Shaping a minibinder against an ester cyclase

A methionine lies in a surface loop of the target, an ester cyclase from a Verrucomicrobiota bacterium, and the starting design, an 82-residue minibinder, nestles against it. All structures here are computed, and each effect on binding is a prediction from how the modelled interface was rated, not a measurement.

Target sequence: MTTPQENKALARRAIDEVWNKGNLAVAREVYGTDFVSHQHSHPNVRDVRGVSALVQFVREFRDAFPDFHDTIDDQVAEGDKVVTRFTSTGTHKGVLMGLPPTNKRATWMGIAIDRIEDGKIVEEWVSWDLFGMMQQLSAIT

Starting binder sequence: GPFDIFGEAKEFAKELSPEAREYVREVFKGGSDYDREEKREIRERFLKVLGDPELARLAEEYIDFYGLLEFLLALKIMMERE

Modelled complex:
Amino acid sequence: MTTPQENKALARRAIDEVWNKGNLAVAREVYGTDFVSHQHSHPNVRDVRGVSALVQFVREFRDAFPDFHDTIDDQVAEGDKVVTRFTSTGTHKGVLMGLPPTNKRATWMGIAIDRIEDGKIVEEWVSWDLFGMMQQLSAIT
Amino acid sequence: GPFDIFGEAKEFAKELSPEAREYVREVFKGGSDYDREEKREIRERFLKVLGDPELARLAEEYIDFYGLLEFLLALKIMMERE
């Protein structure tokens, strides 16, 4: 059974290696086979189910933002859960959710809760500021 | 990806009349800081200006899924990039 400190380290490794470096092979080391991410970006939830779907989700963001970077602003852990508060940044150079490149830089905040089981991330609830990102990628302010 | 809001807004925008397009632009001229009552009025006016019941039903599905202002903003962005 992993400690809160070990659980924080696992969640940090997922961000640092998978999201920040694009080391997608690490995804299978840190995420459980039946992993589910519940995406609570306004106003609806759309699940990302399985490691393959997660890898494609990460790839879409990294292709859209080749300089994509998540900064971990805070972490709290208790029991089998880790809460990570993060700030994402990137310059919009590729297609994102159907939007062609705008070349604008965006910064947005998010909070994720990760559930750890058998030393792997098996479930995640995440919300991030989609509307704010859309505003920054457009001419409207 | 799990969200294709701009792709769907692009296709939906092709069905918009000039009047509907003007309304979408008008929604954001003063910003987007609307309260609950203002959002309800915006939703009602948008659906009315569409005119076509089938188009209005489709718009309601996108609004329920993405959010009112999110969908309208995506429409505005895609209209500007035509």

Every mutation is in the binder. Each mutant is built on and compared with the template, the best design so far.

Problem. Binder Tyr66 grazes target His42 and Pro43, while binder Arg81 rests on target Leu99 and hydrogen-bonds to the backbone of Pro100 and Pro101. How do Tyr66Arg and Arg81Glu fare together?

Solution. The mutant ranks lower. Arg66 meets target Ser41, but Glu81 keeps no lasting contact. Glutamate cannot donate arginine's hydrogen bonds to backbone carbonyls, which may explain part of the drop.

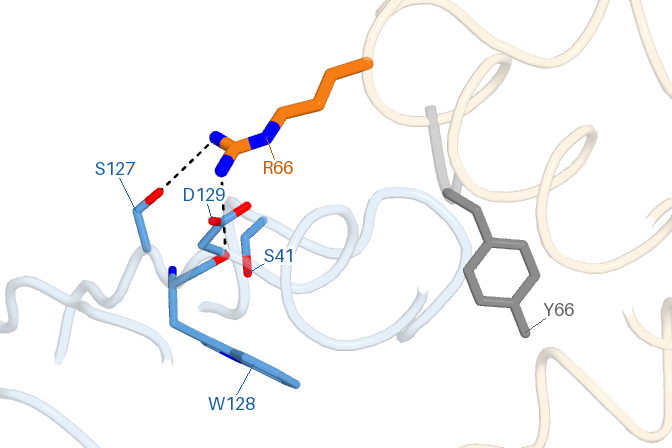
Tyr66Arg near target Ser41, Trp128 and Asp129, with the old side chain gray (overlaid on the new pose), the new one orange and target residues blue. Each close-up shows one of several predicted models, with close polar atoms joined by dashes; a bond that most other predictions lack is treated as absent in the text.

Problem. Binder Pro2 touches target Val48 and Phe57 and makes a backbone hydrogen bond to Arg46. Binder Ile5 lies against target Met97. What follows from Pro2Lys with Ile5Asn?

Solution. This pair ranks far lower, and the binder cannot be placed reliably. Both mutations bring polar groups to largely greasy surfaces, a plausible cost, though their effects cannot be separated.

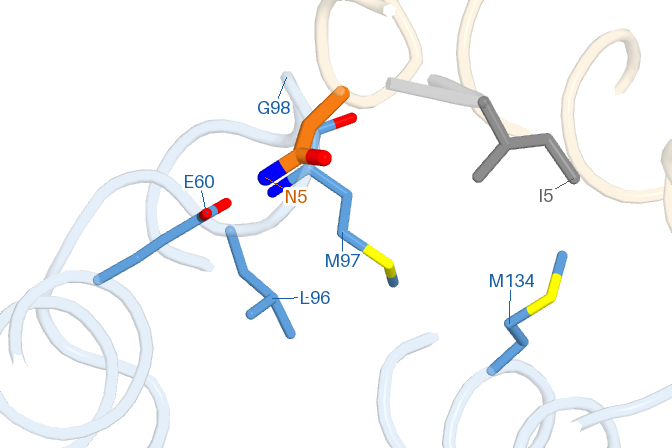
Ile5Asn near target Leu96, Met97 and Met134, overlaid on the template's pose.

Problem. Binder Phe3 contacts target Gln39, Arg46 and Met97, and binder Glu70 lies against target Phe131. Where do Phe3Gln and Glu70Trp leave the design?

Solution. They leave it ranked far lower, with an uncertain binding mode. Glutamine may be a poor substitute for a ring against methionine, or tryptophan may crowd its neighbours.

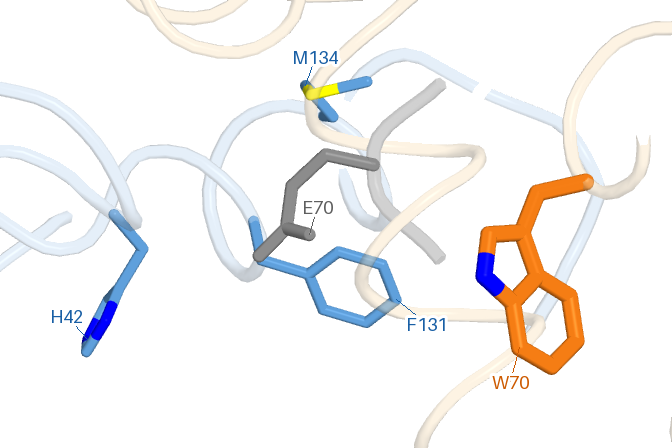
Glu70Trp near target His42, Phe131 and Met134, overlaid on the template's pose.

Problem. Binder Tyr66 skims target His42 and Pro43, and binder Gly67, in the loop just after it, skims Pro43. What do Tyr66Phe and Gly67Arg do?

Solution. The mutant ranks far lower and has no dependable placement. One mutation only removes a hydroxyl; the other adds a long, positive side chain where there was none, perhaps the greater disturbance.

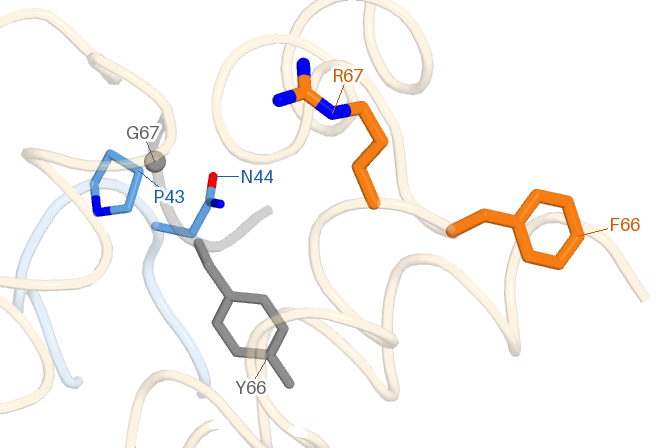
Gly67Arg and Tyr66Phe near target Pro43 and Asn44, overlaid on the template's pose.

Problem. Binder Pro2 meets target Arg46, Val48 and Phe57, and binder Phe3 meets target Gln39, Arg46 and Met97. How does Pro2Ala with Phe3Arg compare?

Solution. It ranks far lower, and no trustworthy complex emerges. Arginine would put a positive charge by target Arg46 and nonpolar Met97, a likely mismatch, although the alanine is not tested alone.

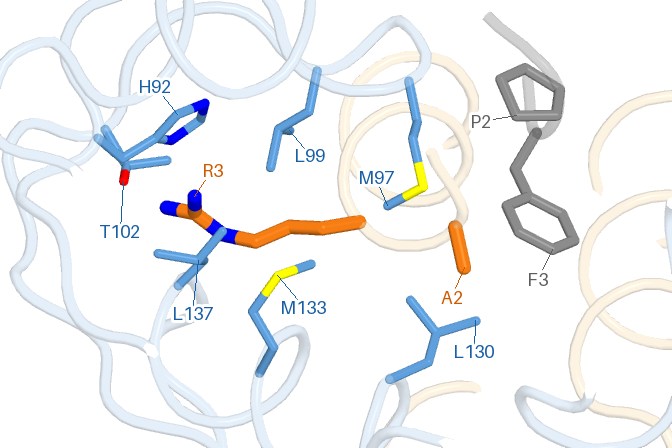
Phe3Arg and Pro2Ala with target Met97, Leu99 and Leu130, overlaid on the template's pose.

Problem. Binder Gly67 makes only glancing contact with target Pro43. What is the effect of Gly67Phe alone?

Solution. This single mutation ranks far lower and leaves the binder's position in doubt. A bulky, rigid ring may fit poorly against this mostly polar target loop.

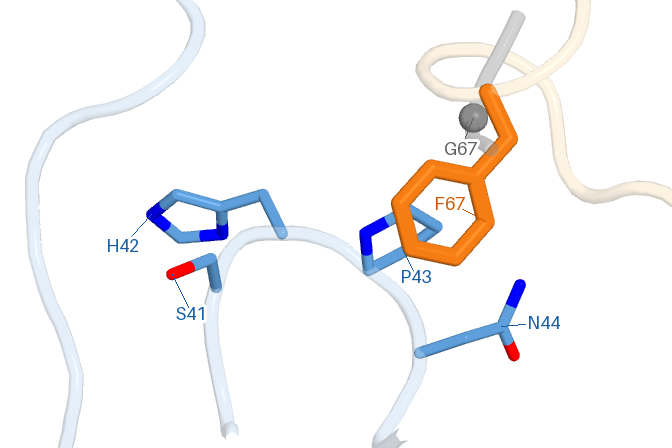
Gly67Phe beside target Ser41, His42, Pro43 and Asn44, overlaid on the template's pose.

Problem. Binder Phe65 leans on target Asn44 and Arg46, with a backbone hydrogen bond to Asn44. How does Phe65Met fare?

Solution. It ranks higher and becomes the template. Met65 keeps the Arg46 contact but not those with Asn44, and binder Ile77 now reaches target Met134. A flexible side chain may let the binder settle better, though the contacts offer no clear explanation.

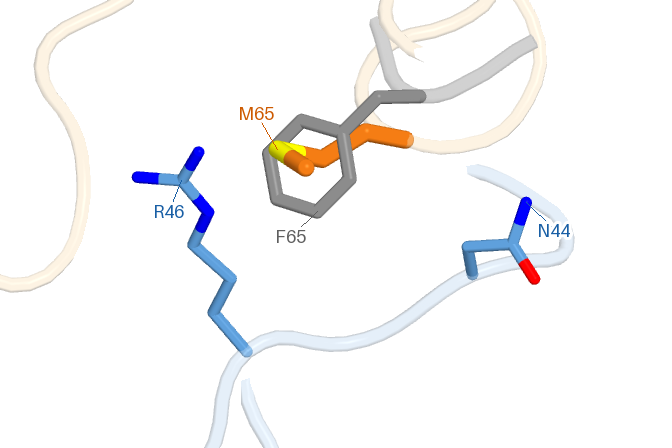
Phe65Met beside target Asn44 and Arg46.

Problem. Binder Leu73 sits against Phe131, Met134 and Gln135 on a target helix. Binder Met78 brushes target Gly98, Leu99 and Pro100. What comes of Leu73Arg with Met78Ala?

Solution. The mutant ranks far lower, with no reliable docking. Burying a charge in leucine's greasy seat is a likely cause, but shortening the methionine could also contribute.

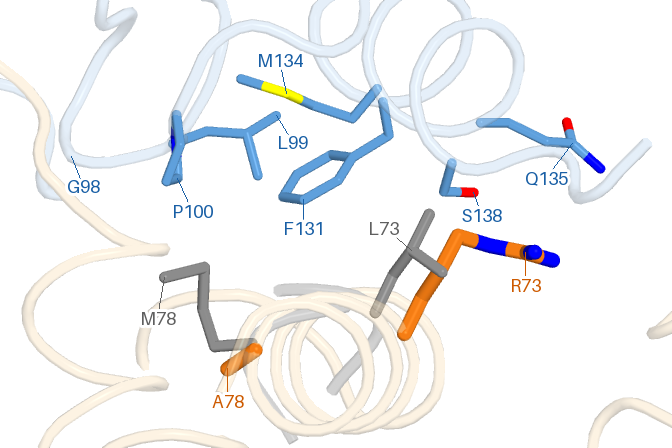
Leu73Arg and Met78Ala with target Leu99, Phe131, Met134 and Gln135.

Problem. Binder Phe28 touches target Phe131, and binder Ile77 touches target Met134 and Ser138. How do Phe28Pro and Ile77Val compare with the template?

Solution. Together they rank lower. Pro28 holds no persistent contact, and Val77 keeps target Ser138 but trades Met134 for Ile140. Nonpolar packing probably suffers, and proline may also distort its binder helix.

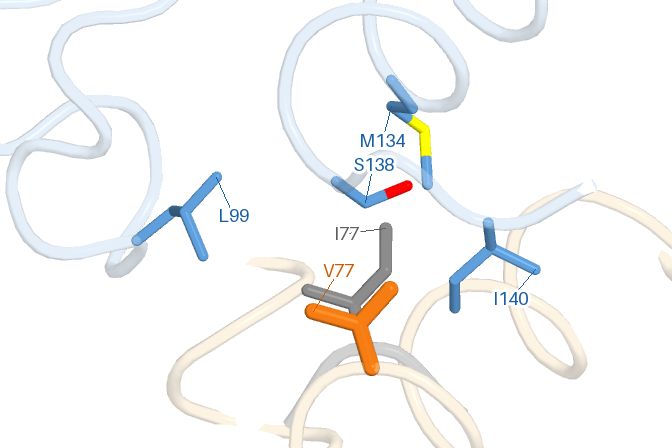
Ile77Val among target Leu99, Met134, Ser138 and Ile140.

Problem. Binder Ile77 again starts against target Met134 and Ser138. What does Ile77Gln do by itself?

Solution. The design ranks lower. Gln77 touches target Leu99 and Ser138 and hydrogen-bonds to the backbone of Leu137, but leaves Met134. Binder Phe28 and Met65 also lose their contacts with target Phe131 and Arg46. The new bond apparently does not repay the lost packing.

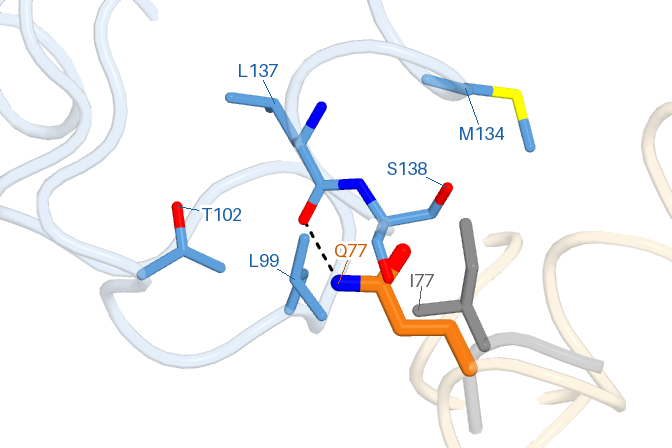
Ile77Gln among target Leu99, Met134, Leu137 and Ser138.

Problem. In this template, binder Pro2 touches target Val48 and Phe57, and binder Met65 touches target Arg46. What happens with Pro2Ala and Met65Arg?

Solution. The rank is about level, and the template stays. Ala2 just grazes target Arg46 and Glu60, and Arg65 grazes Asn44. The old contacts seem dispensable, which points to Phe3Arg as the main trouble in the earlier Pro2Ala mutant.

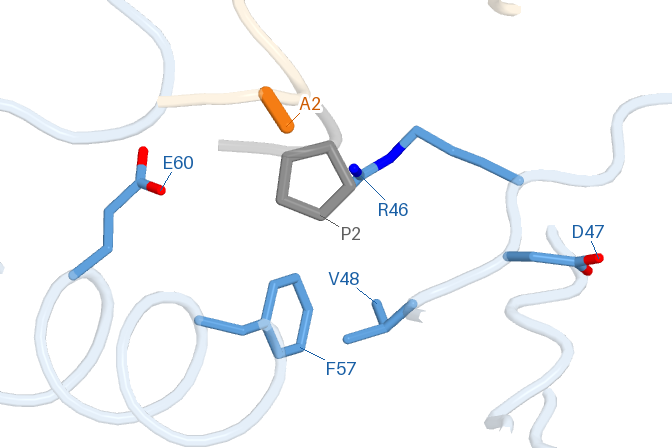
Pro2Ala near target Arg46, Val48, Phe57 and Glu60.

Problem. Binder Pro2 rests on target Val48 and Phe57, and binder Leu69 on target Phe131. Where does Pro2Met with Leu69Arg rank?

Solution. It ranks higher, and both mutations enter the template. Met2 reaches target Phe57, Glu60, Phe61, Leu96 and Met97 and makes a backbone hydrogen bond to Glu60. Arg69 still lies against target Phe131. A long, pliable side chain filling a largely hydrophobic pocket is a plausible source of the gain, though neither mutation is isolated.

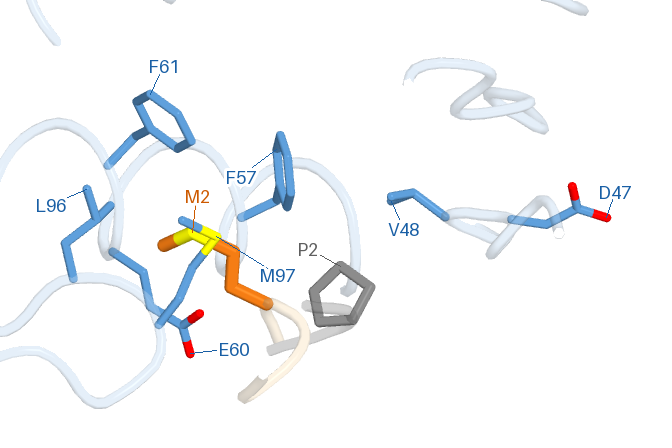
Pro2Met with target Phe57, Glu60, Phe61, Leu96 and Met97.

Problem. Binder Phe6 covers target Met97, Gly98, Leu99 and Met134, and its backbone hydrogen-bonds to that of Met97. What is the result of Phe6Val?

Solution. The mutant ranks far lower. Val6 retains the backbone bond and touches target Gly98 and Leu99, but loses the packing against both methionines. Valine seems too short to bridge the target's loop and helix as a ring does.

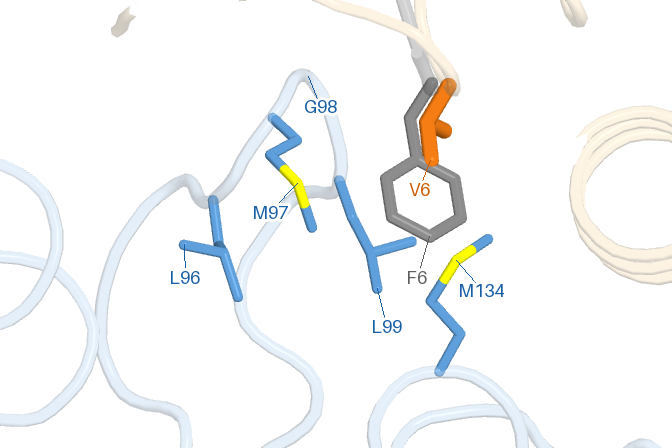
Phe6Val beside target Met97, Gly98, Leu99 and Met134.

Problem. Binder Phe3 now sits among target His42, Arg46, Met97 and Leu130, with binder Ile5 against Met97. How do Phe3Leu and Ile5Ser fare?

Solution. The pair ranks far lower. Leu3 only skims target Val45 and Met97, while Ser5 has a backbone hydrogen bond to Met97 in place of isoleucine's packing. Both smaller side chains probably leave gaps around that methionine.

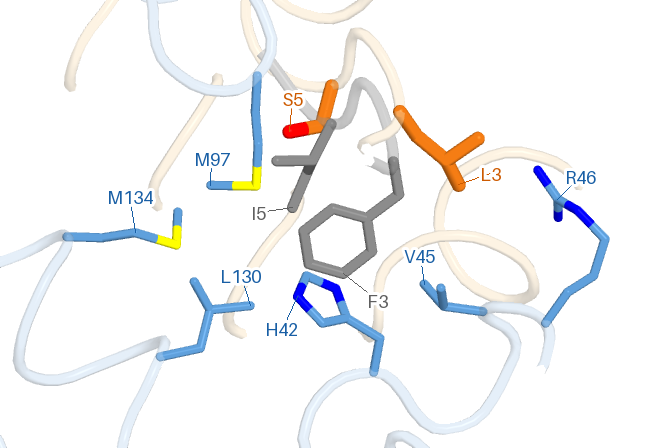
Phe3Leu and Ile5Ser with target Val45, Arg46, Met97 and Leu130.

Problem. Binder Asp4 hydrogen-bonds to the backbone of target Gly98, and binder Gly67 brushes target His42 and Pro43. What do Asp4Asn and Gly67Glu bring?

Solution. This mutant ranks higher and takes over as the template. Asn4 only grazes target Met97 and Gly98, whereas Glu67 lies against target His40 and hydrogen-bonds to it. A carboxylate suits a histidine partner, which may explain why glutamate is accepted where the arginine and phenylalanine mutants fell. Asp4Asn may share the credit.

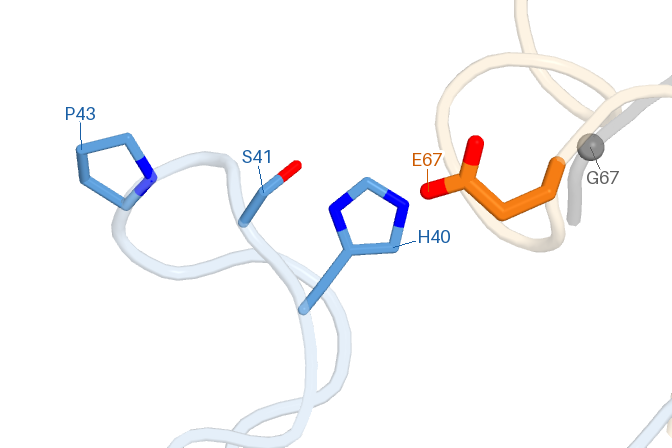
Gly67Glu beside target His40, Ser41 and Pro43.

Problem. Binder Met2 contacts target Phe57, Glu60, Phe61, Leu96 and Met97, while binder Asn4 lightly touches target Met97 and Gly98. How does Met2Leu with Asn4Ser compare?

Solution. It ranks far lower. Ser4 hydrogen-bonds to the backbone of target Met97, but Leu2 finds no stable contact, and binder Glu67 loses its bond to target His40. Branched leucine may be unable to follow methionine into the pocket, though the serine could also shift the pose.

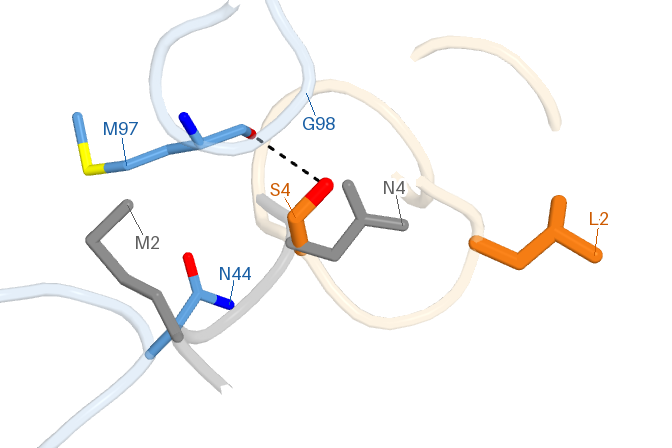
Met2Leu and Asn4Ser with target Asn44, Met97 and Gly98, the template overlaid on the new pose.

Problem. Binder Phe3 presses against target Arg46, Met97 and Leu130. What does Phe3His do?

Solution. On its own it ranks far lower. His3 gives up those contacts for a backbone hydrogen bond to target Asn44, and binder Met2 comes away from target Phe57 and Glu60. A smaller, polar ring seems unable to anchor this end of the binder.

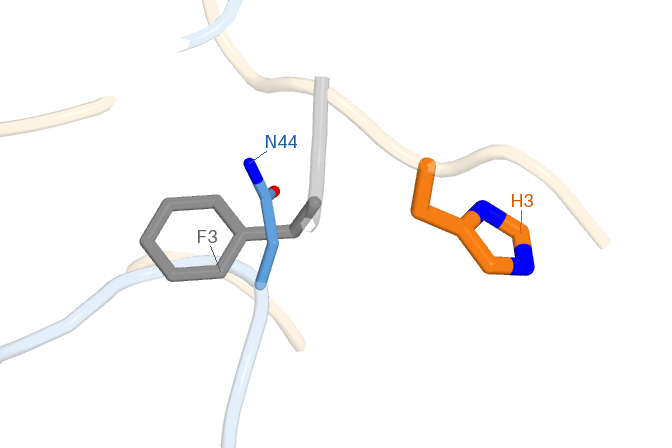
Phe3His near target Asn44, with the template overlaid on the new pose.

Problem. Binder Phe6 spans target Met97, Gly98, Leu99 and Met134, with a backbone hydrogen bond to Met97. How does Phe6Tyr fare?

Solution. The rank is essentially unchanged, so the template is kept. Tyr6 makes the same contacts, suggesting that the ring does the work and the hydroxyl is merely tolerated.

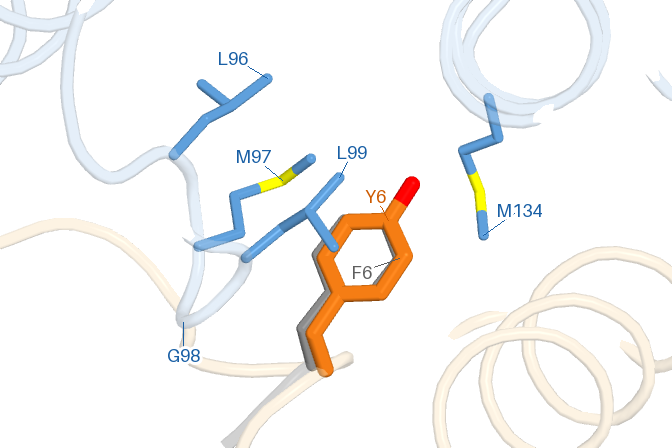
Phe6Tyr beside target Met97, Gly98, Leu99 and Met134.

The best design overall carries Pro2Met, Asp4Asn, Phe65Met, Gly67Glu and Leu69Arg. It ranks far higher than the start, and its interface is predicted with confidence.

Final binder sequence: GMFNIFGEAKEFAKELSPEAREYVREVFKGGSDYDREEKREIRERFLKVLGDPELARLAEEYIDMYELREFLLALKIMMERE

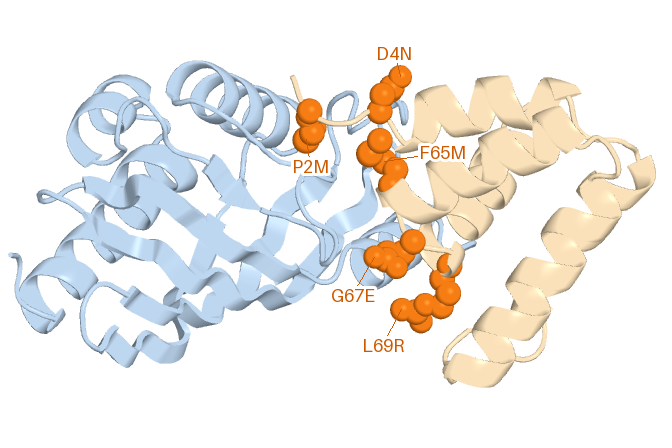
The final complex, with the target pale blue, the binder pale orange and the side chains that differ from the start as orange spheres.

The predictions favor a binder that surrounds target Met97 with nonpolar side chains. Single mutations give the firmest evidence, supporting phenylalanine over histidine at binder position 3, and phenylalanine or tyrosine over valine at position 6. Paired mutations suggest methionine at position 2, reaching target Phe57, Phe61 and Leu96, and isoleucine at position 5.

Along the target helix bearing Phe131, Met134 and Ser138, the models favor keeping binder Phe28, Leu73 and Ile77, with binder Arg81 reaching over to target Leu99; of these, only position 77 is tested alone. At the target loop from His40 to Arg46, they prefer methionine to phenylalanine at binder position 65 and support glutamate at position 67.

The changes to avoid, by these predictions, are shrinking the side chains around target Met97, making the greasy contacts polar, and placing a bulky ring at binder position 67. A new hydrogen bond does not make up for lost hydrophobic packing in the mutants that make that trade.